A methionine at the very start of the chain marked one side of the binding site on this target, a BFN domain-containing protein from Oxalobacteraceae. Nearby lay a glycine-rich loop, several aromatic side chains and an acidic patch. The binder was a nanobody of 118 residues. All structures were modelled, and every gain, loss or tie described here was calculated rather than measured.

Target sequence: MSYSIQSIVALRGVFPCELPDALEVVELKGGVEMIPLGTIAREFHGIPFLPLTDEGDVELPSALTQLCTQIAMRGDFAYIEAEVFGGAGTQAYVLFSGGKAGSPIVANDAINYALQLLGVRTGKDSDEFESVGLGRHRETDSWLTHSPSIQIIEP

Starting nanobody: EVQLVESGGGLVQPGGSLRLSCAASGYTFSSYNEGWYRQAPGKGREFVAAIDTDGDTLYADSVKGRFTISRDNSKNTVYLQMNSLRAEDTAVYYCAAWRPDSIQPSYWGQGTQVTVSS

Predicted structure:
């Protein structure tokens, strides 16, 4: 009943076909996709682990901002993170709109609000998190069970 | 309409025991995780214990070995047995529920007061 996530999320069509090394797209429900920032991706790109929720940083680290702005995104997207134990914990998001990072938001419903801002709609008895299937795996690396090769090959 | 109704709170001496109950209605109880949370005056709400749909349990370190969560799906009820109570266990205790694929509780009870005092 723990949950930990560090990922980029967007509606289908926003992520380009070509991504920086160590990144891959994972399909969610409801026309949503994610780029999980697992152990390999974070190490490769110098991204701190859960900087907003675990470390309490008030700004997104520059490595993460640079990565997000380098990707040729075709629309709005969000960086999300959460660390939750027994349904209690912290969530955060940063919305990128027009190629610019917004202010980080740290709040209990941060992920649902980020998904709403991206245009996710829900049914009567589901929230946005449930409707896109973000609960299918409970930690970031588990989304990448068929992860990229440990041997990262130069482009 | 979803309702979670806690009962069994009260005043108890240090070292004593209490059993909290939470009666649930308005959802398929056996399909939800159930948990107990508490809030002391001037503090944030904190996790106490949870039990999933398979009966697996999780406890906060501060209550391990003293508190036991259980559920009875035939009665739509989740329980918290609290033994070896201490003054720092004084709080309003809340029952909560969420789907296994949710990140956090969707439904909350109104709470029941537990007071541990000499």
């Amino acid at each position: 009943m723990s949950y930990s996530i560090q990922s980029i999320v967007a509606l289908r069509g926003v992520f380009p076909c070509e991504l920086p090394d160590a990144l891959e797209v994972v399909e969610l429900k409801g026309g949503v996709e994610m780029i999980p920032l697992g152990t390999i991706a974070r190490e490769f790109h110098g991204i701190p682990f859960l900087p907003l929720t675990d470390e309490g940083d008030v700004e997104l680290p520059s490595a993460l901002t640079q990565l997000c702005t380098q990707i040729a995104m075709r629309g709005d997207f969000a960086y999300i993170e959460a660390e939750v134990f027994g349904g209690a914990g912290t969530q955060a998001y940063v919305l990128f709109s027009g190629g610019k990072a917004g202010s980080p938001i740290v709040a209990n419903d941060a992920i649902n609000y980020a998904l709403q801002l991206l245009g996710v709609r829900t049914g009567k008895d589901s929230d946005e998190f449930e409707s896109v299937g973000l609960g299918r795996h409970r930690e970031t690396d588990s989304w990448l069970t068929h992860s990229p090769s440990i041997q990262i090959i130069e482009p | 309409e979803v309702q979670l109704v806690e009962s069994g709170g009260g005043l108890v001496q240090p070292g004593g025991s209490l059993r909290l109950s939470c009666a649930a209605s308005g959802y398929t109880f056996s399909s939800y995780n159930e948990g107990w949370y508490r809030q002391a005056p001037g503090k944030g709400r904190e996790f106490v214990a949870a039990i999933d749909t398979d009966g697996d349990t999780l406890y906060a370190d501060s209550v391990k070995g003293r508190f036991t969560i259980s559920r009875d799906n035939s009665k739509n009820t989740v329980y918290l047995q609290m033994n070896s109570l201490r003054a720092e266990d004084t709080a309003v205790y809340y029952c909560a529920a969420w789907r296994p694929d949710s990140i956090q509780p969707s439904y909350w009870g109104q709470g029941t007061q537990v007071t541990v005092s000499s």

Residues are numbered sequentially along each chain, not by an antibody scheme. In the starting model, the nanobody's CDR2 rested against target Met1, while framework residues Tyr37 and Phe47 met the loop at target Gly86. CDR3 reached target Tyr3, Gln91, Phe129 and Glu130. Each variant was made from, and compared with, the best design at that point, called the parent.

## Variant 1: Arg99

Mutating arginine 99 to tyrosine in CDR3 was predicted to weaken binding greatly. The arginine had only grazed target Asp125 and Glu130, and the variant could not be docked with confidence. Removing a positive charge beside these acidic residues probably mattered despite the sparse contact. The starting design remained the parent.

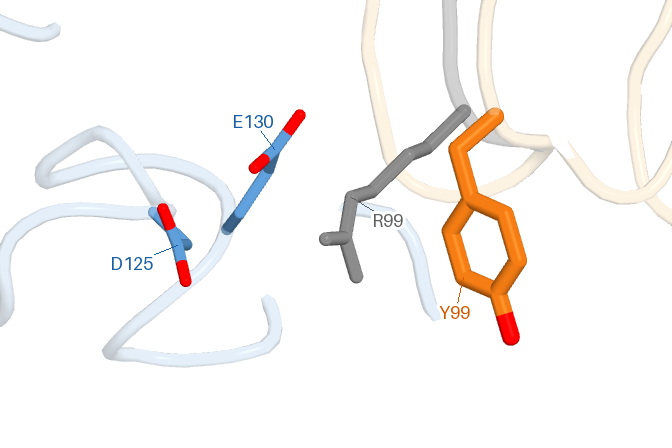
Arginine 99 to tyrosine beside target Asp125 and Glu130, with the old side chain gray, the new one orange and target residues blue. Here and below, any dashes link polar atoms that lie close in one sampled model; the discussion ignores those that don't recur across predictions.

## Variant 2: Asn33

Changing asparagine 33 to glycine in CDR1 ranked worse. The asparagine had been at the edge of contact with target Met1, and no reliable complex emerged without it. So light a contact hardly explained the loss, although glycine may also have loosened the backbone.

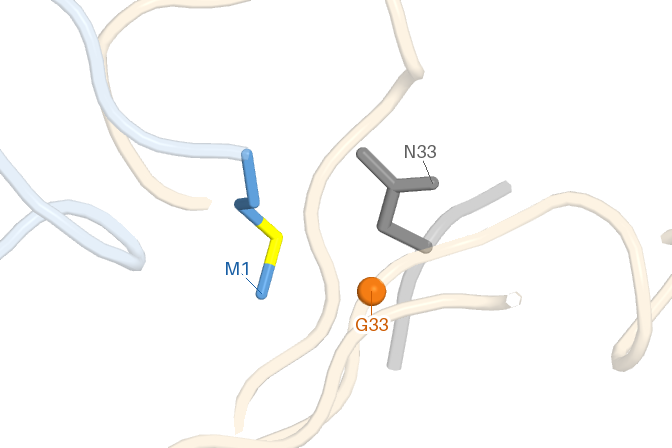
Asparagine 33 to glycine near target Met1.

## Variant 3: Ser102

The CDR3 mutation of serine 102 to phenylalanine left the ranking essentially unchanged. Serine had hydrogen-bonded to target Glu130 and, through its backbone, to target Arg138. The ring instead lay against target Asp127 and Glu130, while binder Gln104 lost its bond to target Asp109. Added packing may have offset the missing bonds, but the mutation was not kept.

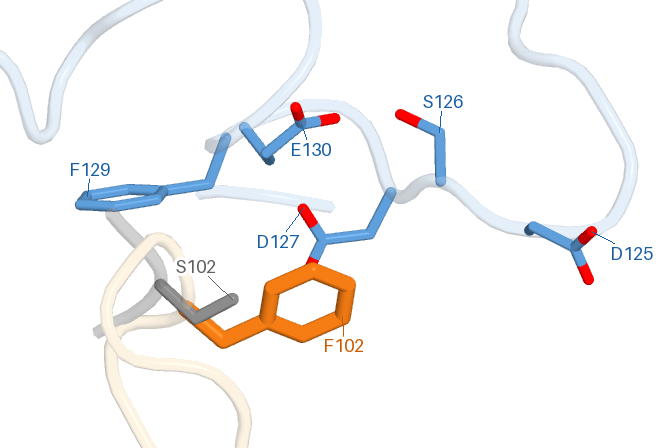
Serine 102 to phenylalanine among target Asp125, Ser126, Asp127, Phe129 and Glu130.

## Variant 4: Leu58

With leucine 58 changed to valine in CDR2, the modelled interface deteriorated. Leucine had made hydrophobic contact with target Met1 and Phe85, whereas the variant's placement was uncertain. Valine is also nonpolar, but was probably too short to span these residues.

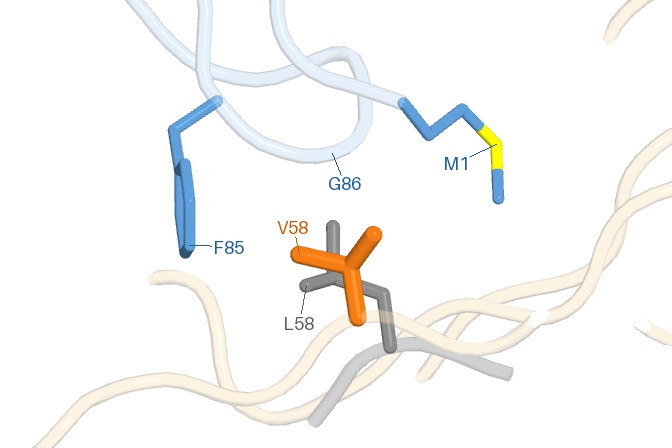
Leucine 58 to valine near target Met1, Phe85 and Gly86.

## Variant 5: Ile51 and Asp52

Two CDR2 mutations, isoleucine 51 to phenylalanine and aspartate 52 to glutamate, together ranked far worse. Asp52 had rested on target Met1, with Ile51 only brushing it, and the variant yielded no dependable binding geometry. Both replacements were larger and may have crowded the methionine or distorted the loop, but their effects could not be separated.

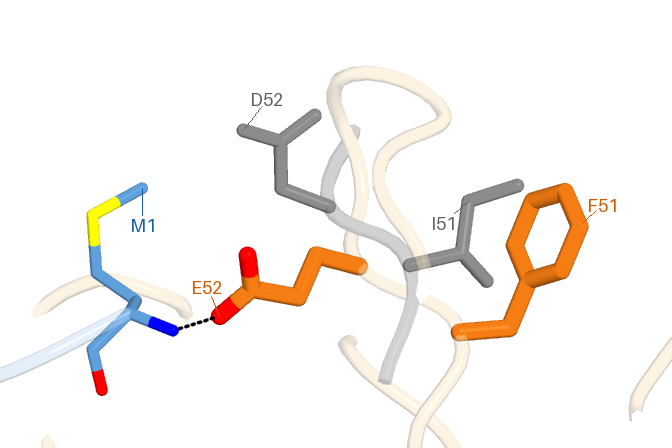
Isoleucine 51 to phenylalanine and aspartate 52 to glutamate near target Met1.

## Variant 6: Gln104

Shortening glutamine 104 to asparagine in CDR3 was predicted to strengthen binding. The amide kept its hydrogen bond to target Gln91 but gave up the one to target Asp109. Binder Tyr37 gained contact with target Ala88, and binder Ser102 switched its hydrogen bond from target Glu130 to Asp127. Binder Pro100 and Ile103 lost contact with target Arg138 and Gln91, respectively. The shorter side chain may have let the loop settle more comfortably. This variant became the parent.

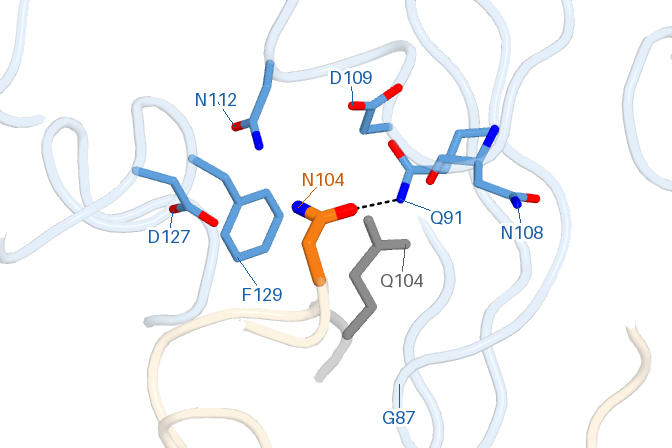
Glutamine 104 to asparagine with target Gln91, Asn108, Asp109 and their neighbours.

## Variant 7: Ser102

Changing serine 102 to tyrosine made the modelled interface deteriorate sharply. The serine's hydrogen bond to target Asp127 belonged to the new parent's CDR3 arrangement, and the variant had no convincing placement. Since phenylalanine had been tolerated earlier, bulk alone was an insufficient explanation. The extra hydroxyl or the altered parent may have made the difference.

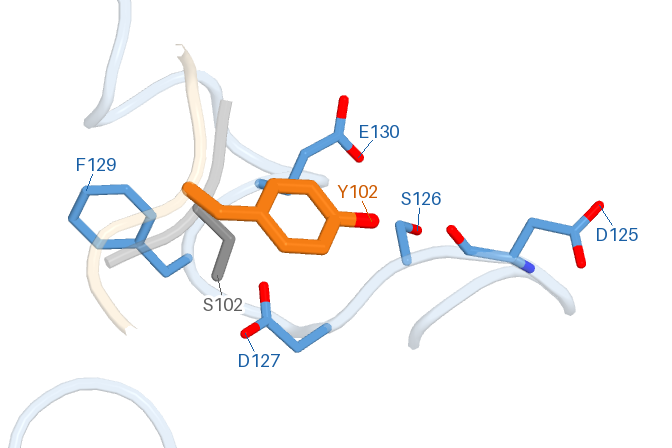
Serine 102 to tyrosine beside target Asp127, Phe129 and Glu130.

## Variant 8: Ser102 and Ile103

Combining serine 102 to tyrosine with isoleucine 103 to valine ranked far worse than the parent. Next to the serine's bond with target Asp127, Ile103 had nestled against target Tyr3, Val84 and Phe129. The complex was again uncertain, so trimming the neighbouring side chain did not rescue the tyrosine.

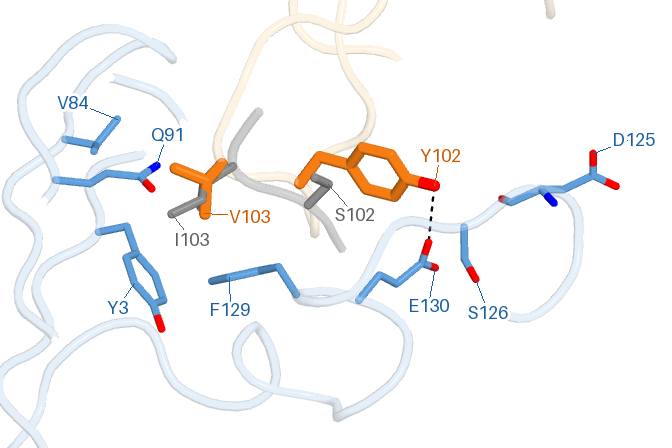
Serine 102 to tyrosine and isoleucine 103 to valine near target Tyr3, Val84, Phe129 and Glu130.

## Variant 9: Ile103

On its own, isoleucine 103 to valine was predicted to weaken binding. Valine touched the same target residues, Tyr3, Val84 and Phe129, so the contact pattern did not explain the decline. With one carbon fewer, it probably filled this hydrophobic patch less completely.

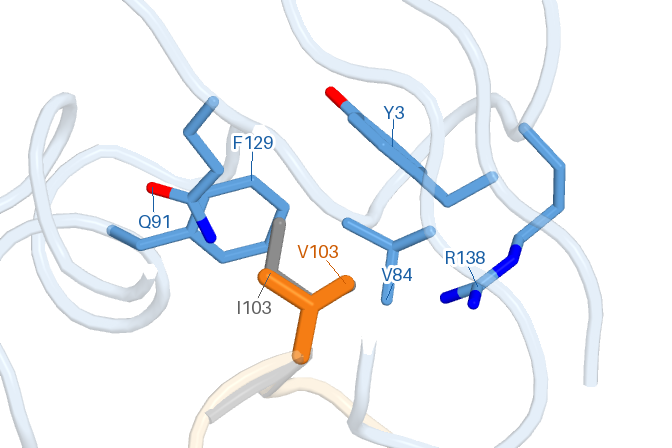
Isoleucine 103 to valine with target Tyr3, Val84, Gln91, Phe129 and Arg138.

## Variant 10: Asn33

A far worse ranking followed the mutation of asparagine 33 to tyrosine. In this parent the CDR1 asparagine lay against target Met1, but the tyrosine variant could not be positioned reliably. The long phenolic side chain may have been hard to accommodate there.

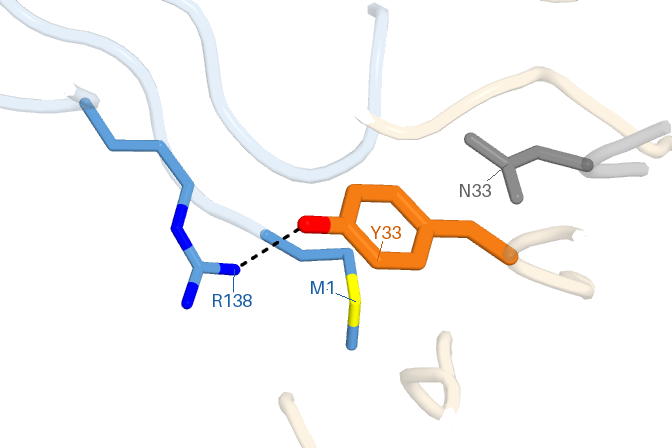
Asparagine 33 to tyrosine near target Met1 and Arg138.

## Variant 11: Asn33

Asparagine 33 to phenylalanine ranked worse. The ring preserved contact with target Met1 and also reached target Arg138. However, CDR3 regained several contacts of the starting design, binder Asn104 lost its hydrogen bond to target Gln91, and binder Tyr37 left target Ala88. The ring apparently gained local packing at the expense of the wider fit. Asparagine had thus outranked both smaller and larger replacements.

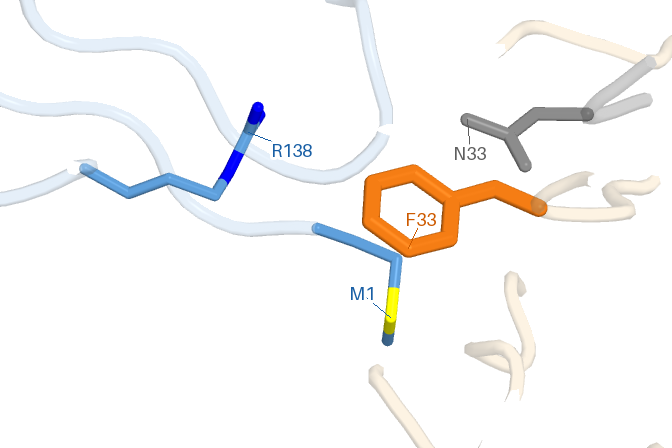
Asparagine 33 to phenylalanine with target Met1 and Arg138.

## Variant 12: Leu58

When leucine 58 was changed to tyrosine, the modelled interface improved greatly. Leucine had offered only nonpolar contact with target Met1 and Phe85. Tyrosine lay against target Met1 and Gly86 and hydrogen-bonded to the Met1 backbone. Binder Phe47 shifted from target Phe85 toward Gly87, and binder Asn104 gained a bond to the backbone of target Asn108, although binder Tyr37 lost its contacts with target Gly86 and Ala88.

A broad ring tipped with a hydroxyl probably suited a surface that presented both a hydrophobic side chain and exposed backbone. The tyrosine was carried forward with Asn104.

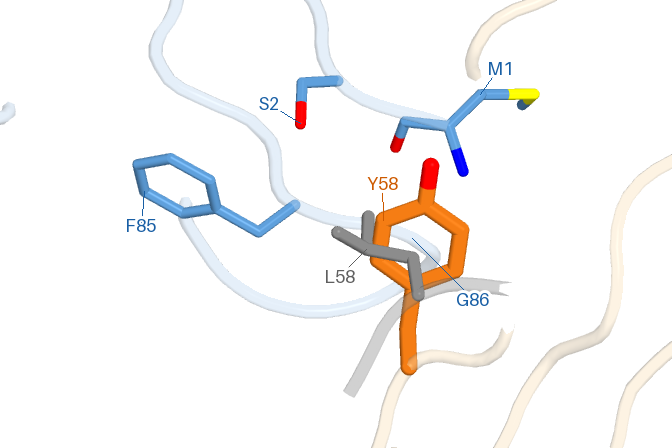
Leucine 58 to tyrosine with target Met1, Ser2, Phe85 and Gly86.

## Variant 13: Pro100

Proline 100 to serine, in CDR3, was predicted to weaken binding. The proline had no persistent target contact, and serine merely skimmed target Arg138. Binder Tyr37 and Trp98 gained contact with target Gly87, but binder Phe47 left target Gly86 and binder Asn104 lost its bond to target Asn108. Proline restricts the backbone, so it may have served by holding the loop in shape.

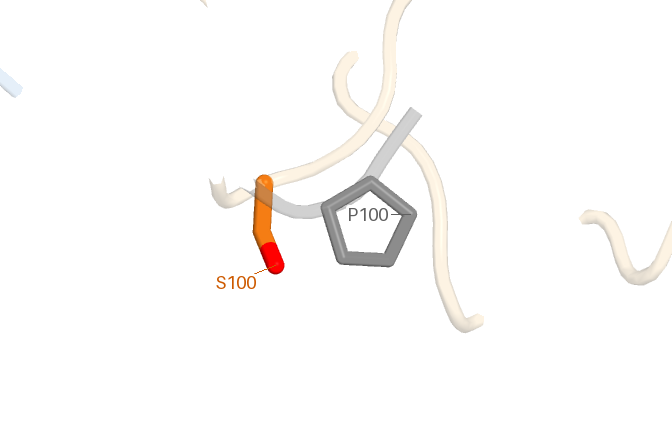
Proline 100 to serine, with no target residue close enough to be drawn.

## Variant 14: Tyr58 and Asp101

The pairing of tyrosine 58 to arginine with aspartate 101 to phenylalanine ranked far worse. Arginine touched target Phe85 but lacked the tyrosine's packing and hydrogen bond at target Met1, which binder Asn33 and Trp98 also left. In CDR3, Phe101 lay on target Glu130, which the aspartate had only approached. Losing the hold on Met1 was a plausible cause, though neither mutation was tested alone.

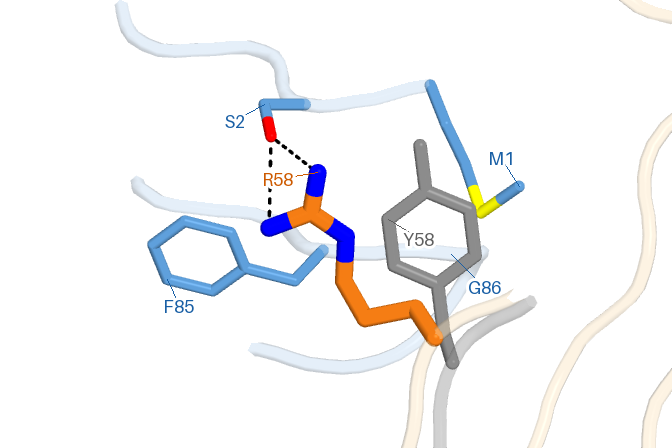
Tyrosine 58 to arginine with target Met1, Ser2, Phe85 and Gly86.

## Variant 15: Ser102

Mutating serine 102 to histidine caused a large deterioration in the modelled interface. Histidine kept the serine's packing against target Glu130 and added a hydrogen bond to it, but the parent's salt bridge between binder Arg99 and that glutamate disappeared. The new bond seems to have displaced a more valuable interaction.

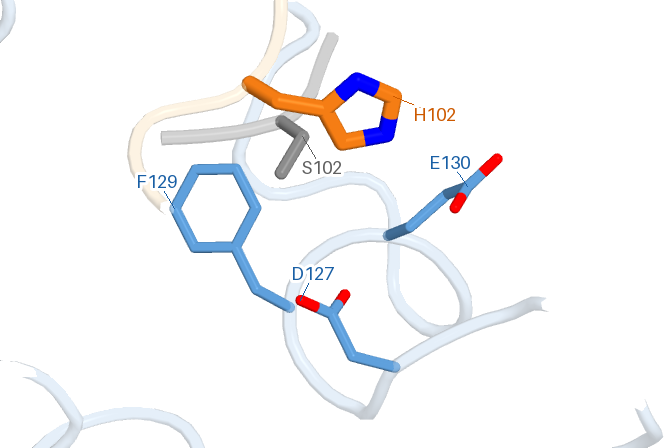
Serine 102 to histidine beside target Asp127, Phe129 and Glu130.

## Variant 16: Asp101 and Ser102

Together, aspartate 101 to asparagine and serine 102 to alanine ranked better. The contacts did not show why: residue 101 still only skirted target Phe129, Glu130 and Gly135, and residue 102 still rested on Glu130. Removing a negative charge near the acidic patch may have eased repulsion, and alanine may have supplied the packing without a hydroxyl to desolvate. Neither could be credited separately, and both passed into the new parent.

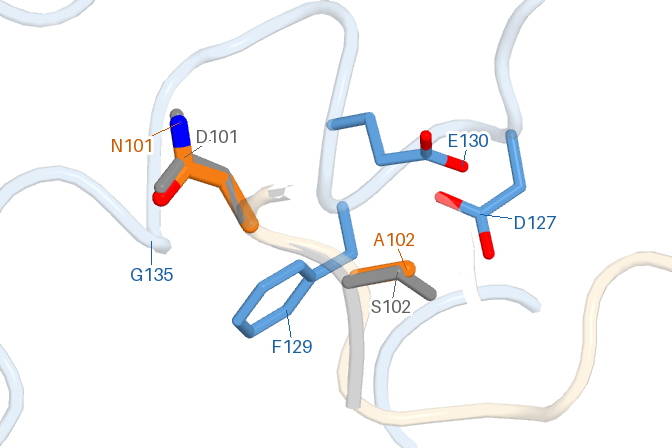
Aspartate 101 to asparagine and serine 102 to alanine near target Asp127, Phe129, Glu130 and Gly135.

## Variant 17: Arg99 and Ile103

Arginine 99 to leucine, combined with isoleucine 103 to serine, was predicted to weaken binding severely. In the parent, Arg99 formed a salt bridge with target Glu130, bonded to the backbone of target Asp125 and lay along target Ser126. Ile103 sat against target Tyr3 and Phe129. No trustworthy complex was obtained, plausibly because the changes put a nonpolar group beside acids and a small polar group beside aromatic rings. Their individual shares were unknown.

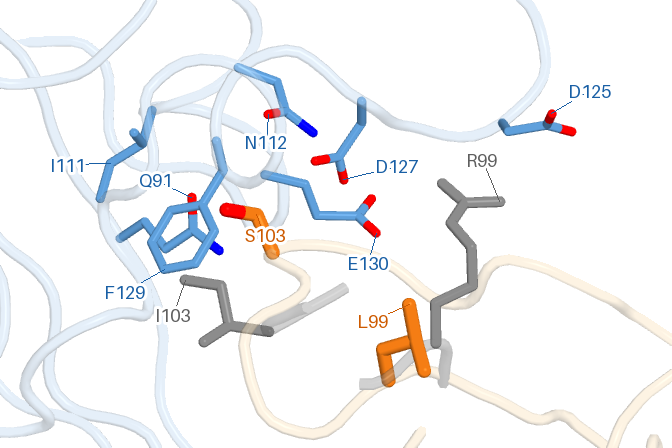
Arginine 99 to leucine and isoleucine 103 to serine, laid onto the parent's pose near target Asp125, Phe129 and Glu130.

## Variant 18: Asn101 and Asn104

With asparagine 101 changed to tyrosine and asparagine 104 to methionine, the design ranked far worse. Asn101 had been peripheral, whereas Asn104 had hydrogen-bonded to target Gln91 and the backbone of target Asn108. The variant's binding mode was unresolved. Methionine could not reproduce the amide's bonds, but the bulky tyrosine may also have contributed.

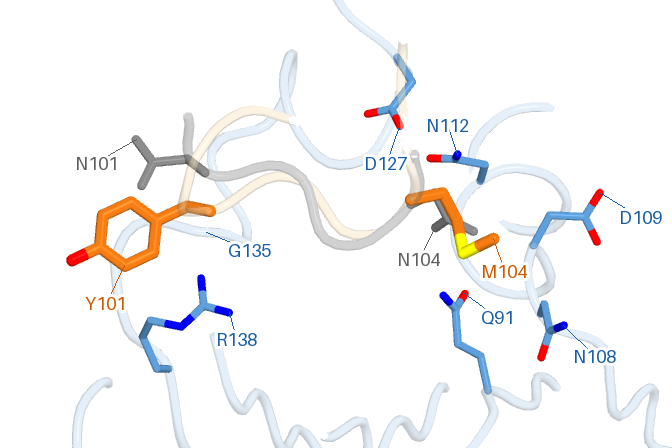
Asparagine 101 to tyrosine and asparagine 104 to methionine, laid onto the parent's pose near target Gln91, Asn108 and Gly135.

## The final design

Variant 16 was the best overall, ranking far better than the start with a confidently modelled interface. It carried leucine 58 to tyrosine, aspartate 101 to asparagine, serine 102 to alanine and glutamine 104 to asparagine.

Final nanobody: EVQLVESGGGLVQPGGSLRLSCAASGYTFSSYNEGWYRQAPGKGREFVAAIDTDGDTYYADSVKGRFTISRDNSKNTVYLQMNSLRAEDTAVYYCAAWRPNAINPSYWGQGTQVTVSS

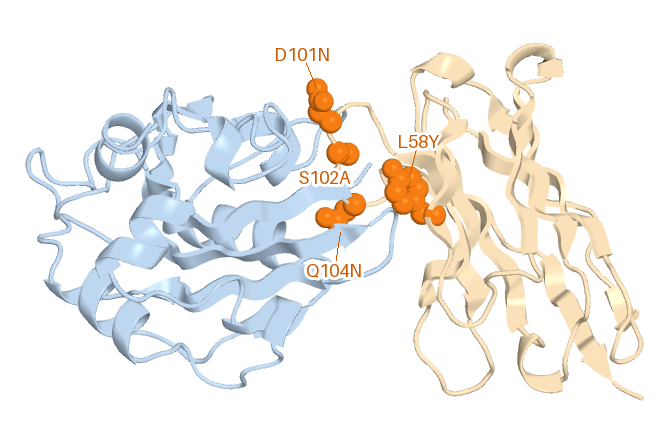
The final complex, with the target pale blue, the binder pale orange and side chains that differ from the start as orange spheres.

Around target Met1, the predictions favored packing combined with backbone hydrogen bonds. Binder Tyr58 and Asp52 supplied both, supported by contacts from Asn33 and Trp98, while binder Phe47 covered the target loop from Gly86 to Ala88. In CDR3, they favored a positive Arg99 facing target Asp125 and Glu130, a hydrophobic Ile103 against target Tyr3 and Phe129, and a short amide, Asn104, bonding to target Gln91 and Asn108. Proline at binder position 100 and the small, neutral pair Asn101 and Ala102 completed the preferred loop.

The predictions argued against shortening the hydrophobic side chains at binder positions 58 and 103, placing glycine or an aromatic ring at 33, or using tyrosine or histidine at 102. They also disfavored new contacts that came at the cost of the Arg99 salt bridge or the Asn104 hydrogen bonds.